An arginine stood out in the largely helical site on the target, a bacterial PpiC domain-containing protein, placing a long, charged side chain beside aromatic and aliphatic residues.

Target sequence: MHKFLLALLLGSSLTYASTLNGIAITVNDEPITQYDIEKTMSVNKISKNEAVSYLIDKILYDQLVKKNNISADIFETNEYIEKLANSNGMDVYAFKSIVKQEYPNYEVFENEAKNAVIRQKLISSLVRGQLAIANDDDMQLYYEKNINKYLTSKYFEVIQYSSTNKNALIDTIQNQAKAKSSEVTKTPLRLDSSKIHAQLQYILNGTKQNTFTPIFTADKQYVTLFLKQAEGKVALPFEMVKPRVFNDIMEQREQTFLKDHFEKQKVKADIKVLR

Starting minibinder, 73 residues: DDYAFLRAIVGQSPRMTLVIERLRSYKFQGTAAGFIRKLKKEFVELMREQFRRRGVSPDRRRRLSRLLREVFL

Predicted structure:
């Protein structure tokens, strides 16, 4: 009787050893099985190396969430959803109606929103008191070193196409200005960005080289501009962009800190490959 | 304004908002490049569907798609 019970328990231990032989990797003693890897590859249509990297990173992330006691309840999740809706000029009912169009059900969206709250809380917990606040000297130095982020074009070389007939301009745009029309007047111009109306300046700054602006009206005519070239670069004054410079510095400092923190956590992690 | 148009589309889409939030999180977690590429592809396809629903012209779609990659991805 006892020998048969011991053999059954040894058979159970052999069964557990067979299950443990399915473990491919441990991350701080938490297992990743061969099944986990294969499922991740299949569901996400990624390589084995990508699946392993993802699963290691996911375990390390989940361990950080647990270590920092980060969670989100339904009230915090709903507050986040409401803030998303309101920040875009939308009431919560309108926002939830769109969720029903984009998700299989609301619970799937709600769980993803909960996970976003958890991510934001973890980031806030990790960076709290770790980032030096940029001062004016930091902002001035960053602005000077990163001037390319604060440039605008000084001149726009354009071809103005104008007509009383809007369809003639539409045809001009569609034919990339190859077709000639007696109804379309074409005028090459070099516009100084400081001397044109602010609305036109915004349009031209948003227009890619070798494309047309939207059709607008001026002087009882329909007008479009073909942007040949934006010439010259001039810096927006520091005082004009100072709040944006501050946000750029602080975002860079946050991203640098988080990258370094997660890299250090991965290096410190006890990762064992168990073939 | 193409930038304001893109921001409005993203902000009015719960799914696109959460996809961009995940992409930003993965940038500093060192998640596998293949997984990041898959999320970027999903975001682009969601945006293209929005362009189709709004009747955005082919030329504007090309311009908006390039701006999308520069600003959001």
């Amino acid at each position: 009787m006892h020998k048969f019970l011991l053999a059954l328990l040894l058979g159970s231990s052999l069964t557990y050893a067979s299950t443990l032989n399915g473990i491919a990797i441990t991350v701080n003693d938490e297992p990743i099985t061969q099944y986990d890897i294969e499922k991740t590859m299949s569901v996400n249509k990624i390589s084995k190396n990508e699946a392993v990297s993802y699963l290691i990173d996911k375990i390390l992330y989940d361990q950080l969430v647990k270590k920092n006691n980060i969670s989100a309840d339904i009230f915090e999740t709903n507050e986040y959803i409401e803030k998303l809706a309101n920040s875009n000029g939308m009431d919560v009912y309108a926002f939830k109606s769109i969720v029903k169009q984009e998700y299989p059900n609301y619970e799937v969206f709600e769980n993803e929103a909960k996970n976003a709250v958890i991510r934001q809380k973890l980031i806030s917990s990790l960076v709290r008191g770790q980032l030096a606040i940029a001062n004016d000297d930091d902002m001035q130095l960053y602005y000077e070193k990163n001037i390319n982020k604060y440039l605008t074009s000084k001149y726009f070389e354009v071809i103005q196409y104008s007509s009383t007939n809007k369809n003639a301009l539409i045809d001009t745009i569609q034919n990339q200005a190859k077709a000639k029309s007696s109804e379309v007047t074409k005028t090459p111009l070099r516009l100084d960005s400081s001397k044109i109306h602010a609305q036109l300046q915004y349009i031209l700054n948003g227009t890619k080289q070798n494309t047309f602006t939207p059709i607008f009206t001026a002087d009882k005519q329909y007008v479009t501009l073909f942007l040949k070239q934006a010439e010259g670069k001039v810096a927006l004054p520091f005082e004009m962009v100072k709040p944006r410079v501050f946000n750029d510095i602080m975002e860079q400092r946050e991203q640098t800190f988080l990258k370094d923190h997660f890299e250090k956590q991965k290096v410190k992690a006890d990762i064992k490959v168990l073939r | 304004d193409d930038y304001a148009f893109l921001r409005a589309i993203v902000g009015q889409s719960p799914r696109m908002t959460l996809v961009i939030e995940r992409l930003r999180s993965y940038k500093f977690q060192g998640t596998a490049a293949g997984f990041i590429r898959k999320l970027k592809k999903e975001f682009v396809e969601l945006m293209r569907e929005q362009f189709r629903r709004r009747g955005v012209s082919p030329d504007r779609r090309r311009r908006l798609s390039r701006l999308l990659r520069e600003v959001f991805l």

All structures and rankings were computational predictions, not measurements.

## Variant 1

R15E+L18K ranked far worse than the starting design and was discarded. In binder helix 2, R15 had touched target E102 and Y103, while L18 lay against target Y80, F109 and E112. The variant could not be placed reliably, so charge repulsion at E102 and lost hydrophobic packing were only possible explanations.

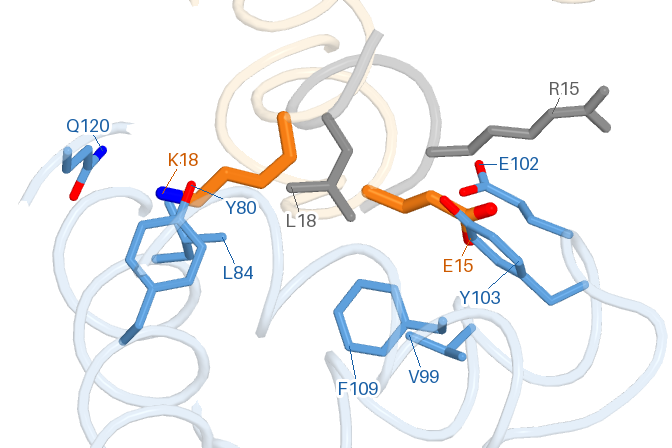
R15E+L18K laid onto the earlier pose, with old side chains gray, new ones orange and target residues, including Y80, E102, Y103 and F109, blue. These views use one predicted model apiece and draw its polar contacts as dashes; the discussion ignores those that don't recur across predictions.

## Variant 2

A4Q+Q29F ranked better and became the incumbent, the base for further mutations. In helix 2, Q29 had packed only against target Y61, whereas F29 also reached L122, I123 and F262. Binder position 4 made no stable contact in either form, so the ring's hydrophobic packing was the likelier cause.

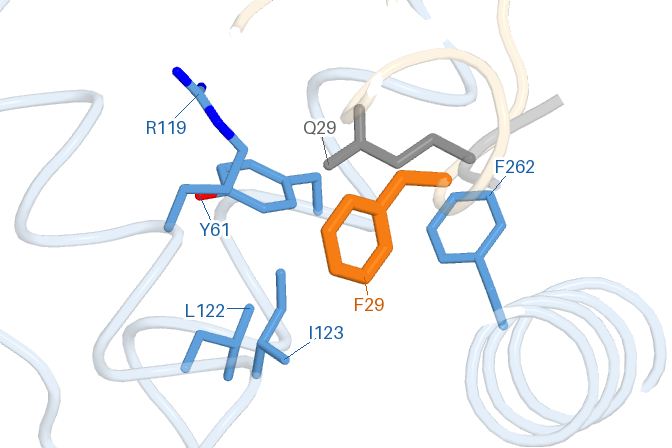
Q29F with target Y61, L122, I123 and F262.

## Variant 3

S25V left the ranking essentially unchanged and was not kept. Valine preserved this helix 2 position's contact with target R119 and added I123, but the pose shifted and binder A32 lost its packing against target E50.

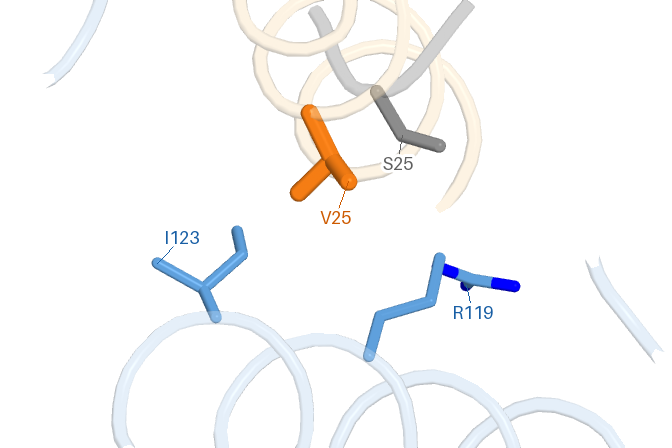
S25V beside target R119 and I123.

## Variant 4

K38H ranked about level with the incumbent, which stayed. In helix 3, histidine packed against target N44 as lysine had, and added hydrogen bonds to its side chain and backbone without evident benefit.

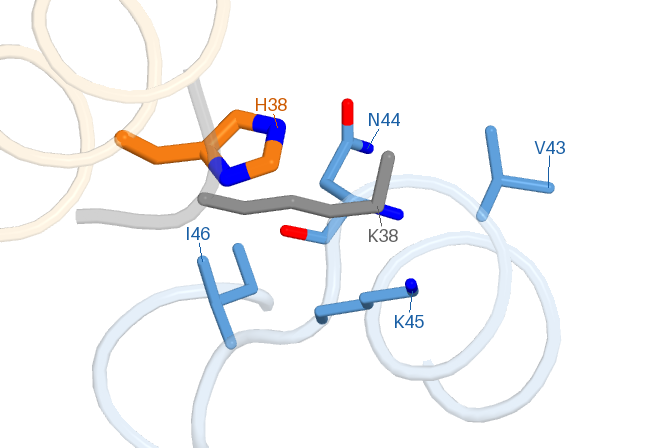
K38H with target V43, N44, K45 and I46.

## Variant 5

S25G+A33G made no appreciable difference and was set aside. Removing the serine side chain reduced packing on target R119 to a glancing contact, while position 33, in binder helix 3, only grazed target E50 before and after. Neither side chain appeared to contribute much.

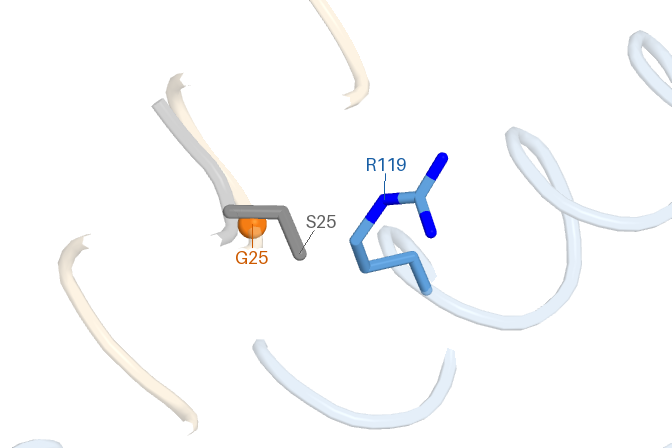
S25G next to target R119.

## Variant 6

With L18I+R22K, the ranking held steady and the incumbent remained. Isoleucine preserved leucine's packing against target F109 and E112, consistent with their similar size and hydrophobicity. One turn along helix 2, K22 formed a salt bridge with target E112, which R22 had only brushed.

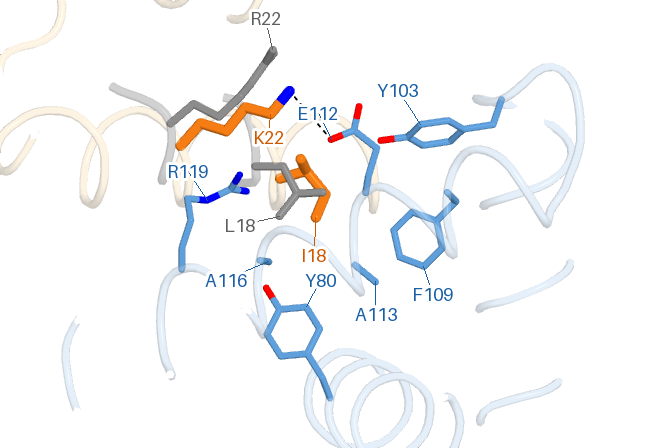
L18I+R22K with target F109, E112 and R119.

## Variant 7

F29I ranked worse and was rejected. Isoleucine still met target Y61 and F262 but lost L122 and I123, and the pose shifted. This single mutation suggested that the ring's reach mattered beyond hydrophobicity alone.

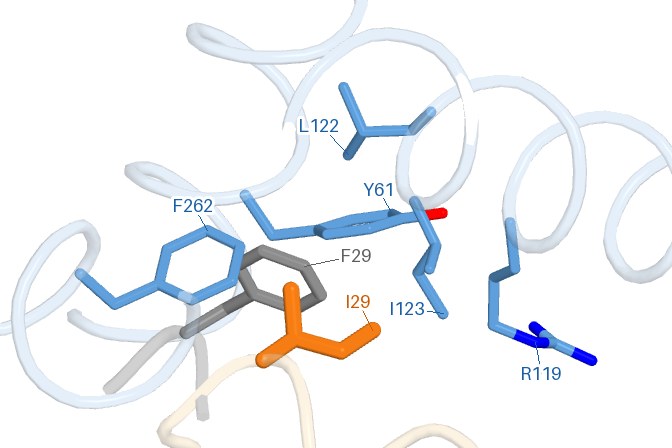
F29I among target Y61, L122, I123 and F262.

## Variant 8

F28L+F35Y ranked better, and both mutations were carried forward. L28, in helix 2, kept target Q255 and L258 but lost I123; Y35, in helix 3, kept target Y54 but lost N44. These losses did not explain the improvement.

Elsewhere, binder L18 regained target Y80, binder R22 packed against target R119, and the binder's A32 backbone hydrogen-bonded to target D57, although some packing on target F262 and E50 disappeared. The binder may have seated better overall, but neither mutation could be credited separately.

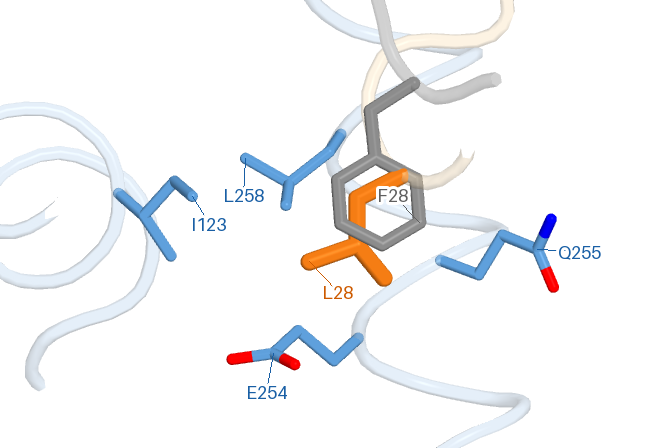
F28L with target I123, Q255 and L258.

## Variant 9

K27E+A32P ranked far worse and was dropped. In the binder loop before helix 3, A32 had touched target S53 and hydrogen-bonded to D57. Proline, which has no backbone NH to donate, merely packed against D57. That loss was a plausible cause, though not separable from the charge reversal in helix 2, where E27 gained a backbone hydrogen bond to target Q255.

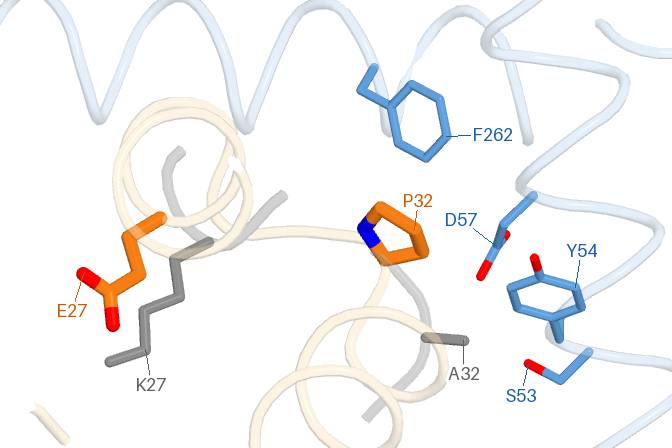
K27E+A32P with target S53, Y54, D57 and F262.

## Variant 10

The ranking for L18D+R66V was far worse, so the incumbent stood. Aspartate lost leucine's packing against target Y80, F109 and E112, the pose shifted, and binder E21 lost its salt bridge to target R119. Position 66, in binder helix 4, made no stable contact either way, pointing to the short, charged D18 as the probable cause.

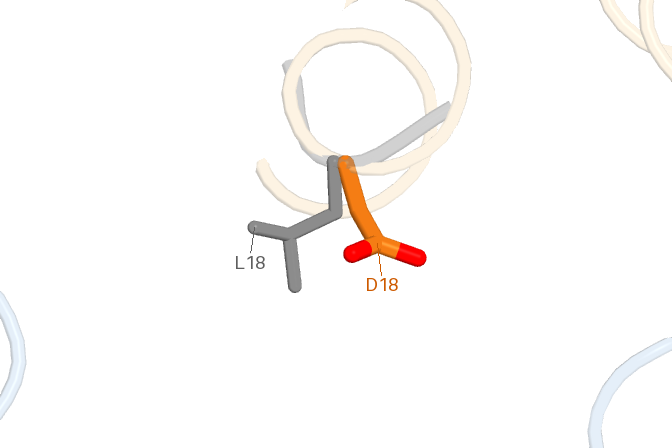
L18D with the old binder laid onto the new pose and no target residue near enough to draw.

## Variant 11

R22E+F29K ranked worse and was not adopted. E22 replaced a like-charge approach to target R119 with a salt bridge. However, K29 only grazed target Q255 in a shifted pose, giving up the ring's contacts with Y61, L122, I123 and L258. The lost packing probably outweighed the improved charge pairing.

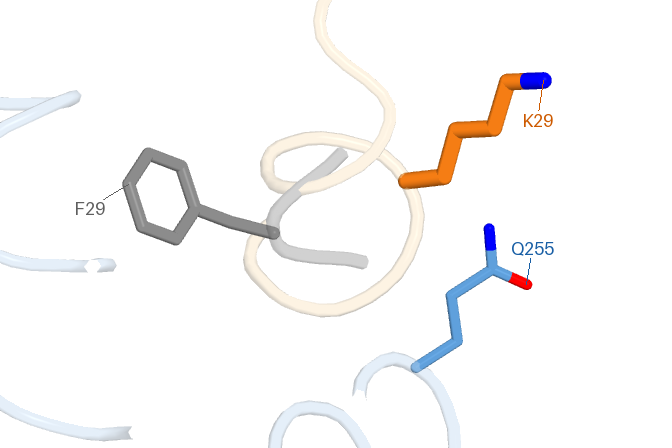
F29K near target Q255, with the old binder laid onto the new pose.

## Variant 12

S25F ranked better and became the new incumbent. Serine had scarcely reached target R119 and I123, whereas phenylalanine packed against both, as well as Y61 and F262. One turn away, binder F29 gave up target L122 and I123 and picked up D57 and F262. The added ring apparently filled space that valine at position 25 had been too small to occupy.

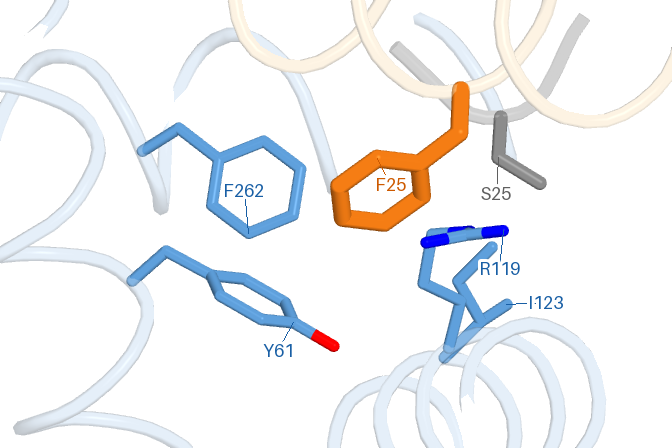
S25F among target Y61, R119, I123 and F262.

## Variant 13

S13T+L18K was rejected after ranking far worse. In the loop before helix 2, threonine lost serine's hydrogen bond to target E102. K18 still packed against target F109 and E112 and hydrogen-bonded to Y80, but brought positive charge close to R119. Either mutation could have contributed, although every variant with a charge at binder position 18 had fared similarly.

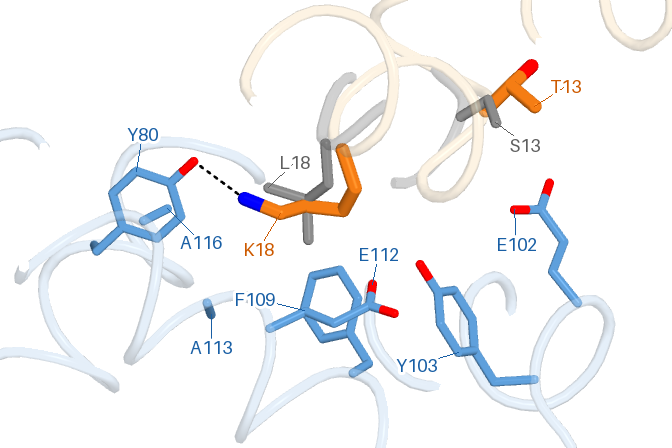
S13T+L18K with target Y80, E102, F109 and E112.

## Variant 14

D1A+F25L ranked far worse than the incumbent and was discarded. Leucine retained target Y61 and R119 but lost I123 and F262, and binder G30 lost its backbone hydrogen bond to target K266. The binder's terminal D1 had only brushed target K208, so removal of the ring was the likelier explanation.

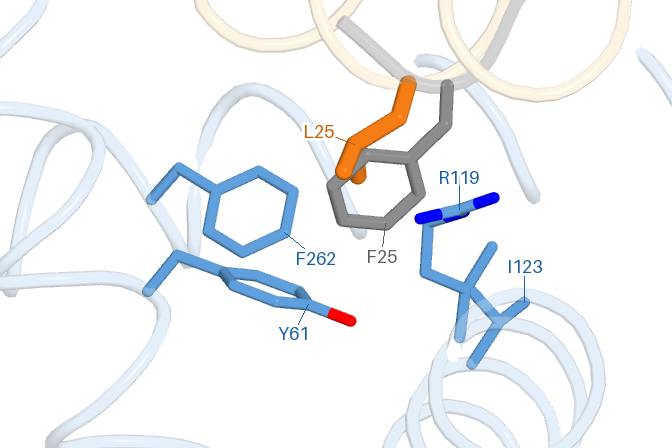
F25L with target Y61, R119, I123 and F262.

## Variant 15

Y35L+K38T ranked about the same and was not retained. In helix 3, L35 kept target Y54 and added N44 and I46, while the shorter T38 largely withdrew from N44. The changes may have offset each other, or both may have mattered little.

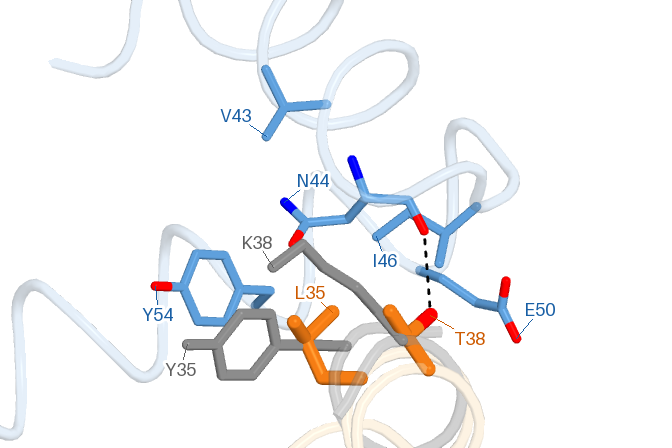
Y35L+K38T beside target N44, I46 and Y54.

## Variant 16

G11A had little effect on the ranking, and glycine stayed. The hydrogen bond from this helix 1 position to target N88 persisted, as expected of a backbone contact, although binder Q12 and T17 lost their packing against target M90 and L84, respectively.

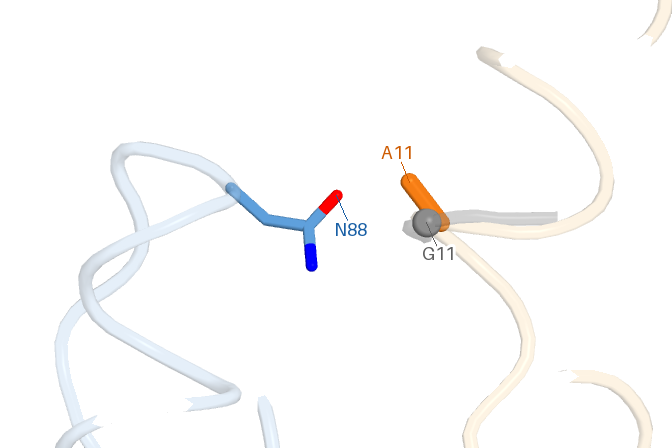
G11A next to target N88.

## Variant 17

D1N+R15K ranked on a par with the incumbent and did not replace it. K15 kept the packing against target E102 and Y103 and its own backbone hydrogen bond to E102, but lacked arginine's bond to the target backbone. Binder N1 lost only a marginal contact with target K208.

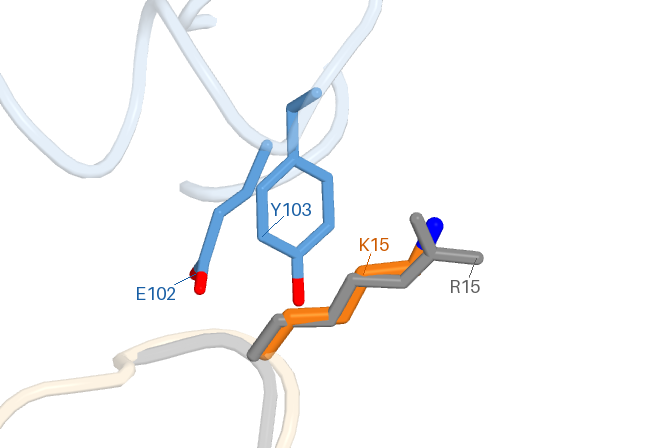
R15K with target E102 and Y103.

## Final design and target preferences

The best design was variant 12, which carried A4Q+S25F+F28L+Q29F+F35Y. It ranked far better than the start, and its interface was predicted with confidence.

Final sequence: DDYQFLRAIVGQSPRMTLVIERLRFYKLFGTAAGYIRKLKKEFVELMREQFRRRGVSPDRRRRLSRLLREVFL

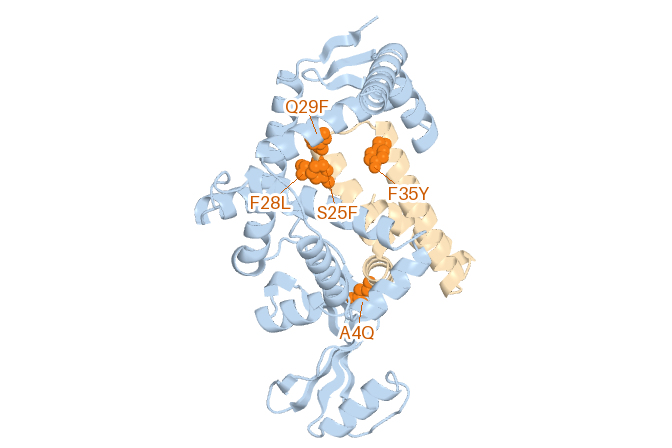
The final complex, with the target pale blue, the binder pale orange and side chains that differ from the start as orange spheres.

Binder helix 2 carried most of the modelled interface. The predictions favored phenylalanine at both 25 and 29, sharing target Y61 and F262, with F25 also lying against target R119 and I123. At binder position 18 they favored leucine or isoleucine against target F109 and E112. Binder P14, against target F95, I98, V99 and F109, and binder E21, paired with target R119, were never varied.

Around this core, the favored design had binder S13 hydrogen-bonded to target E102, a positive side chain at binder position 15, and alanine at 32 in the loop facing target D57. Binder L28 and Y35 were favored as a pair, although helix 3 tolerated several substitutions.

The predictions argued against a charge at binder position 18, leucine in place of F25, and isoleucine or lysine in place of F29. Proline at 32, glutamate at 15 and threonine at 13 were also suspect, though of all these only F29I was tested alone. Added hydrogen bonds or salt bridges did not reliably improve the ranking; the clearest predicted gains came with aromatic side chains large enough to span the target's hydrophobic patch.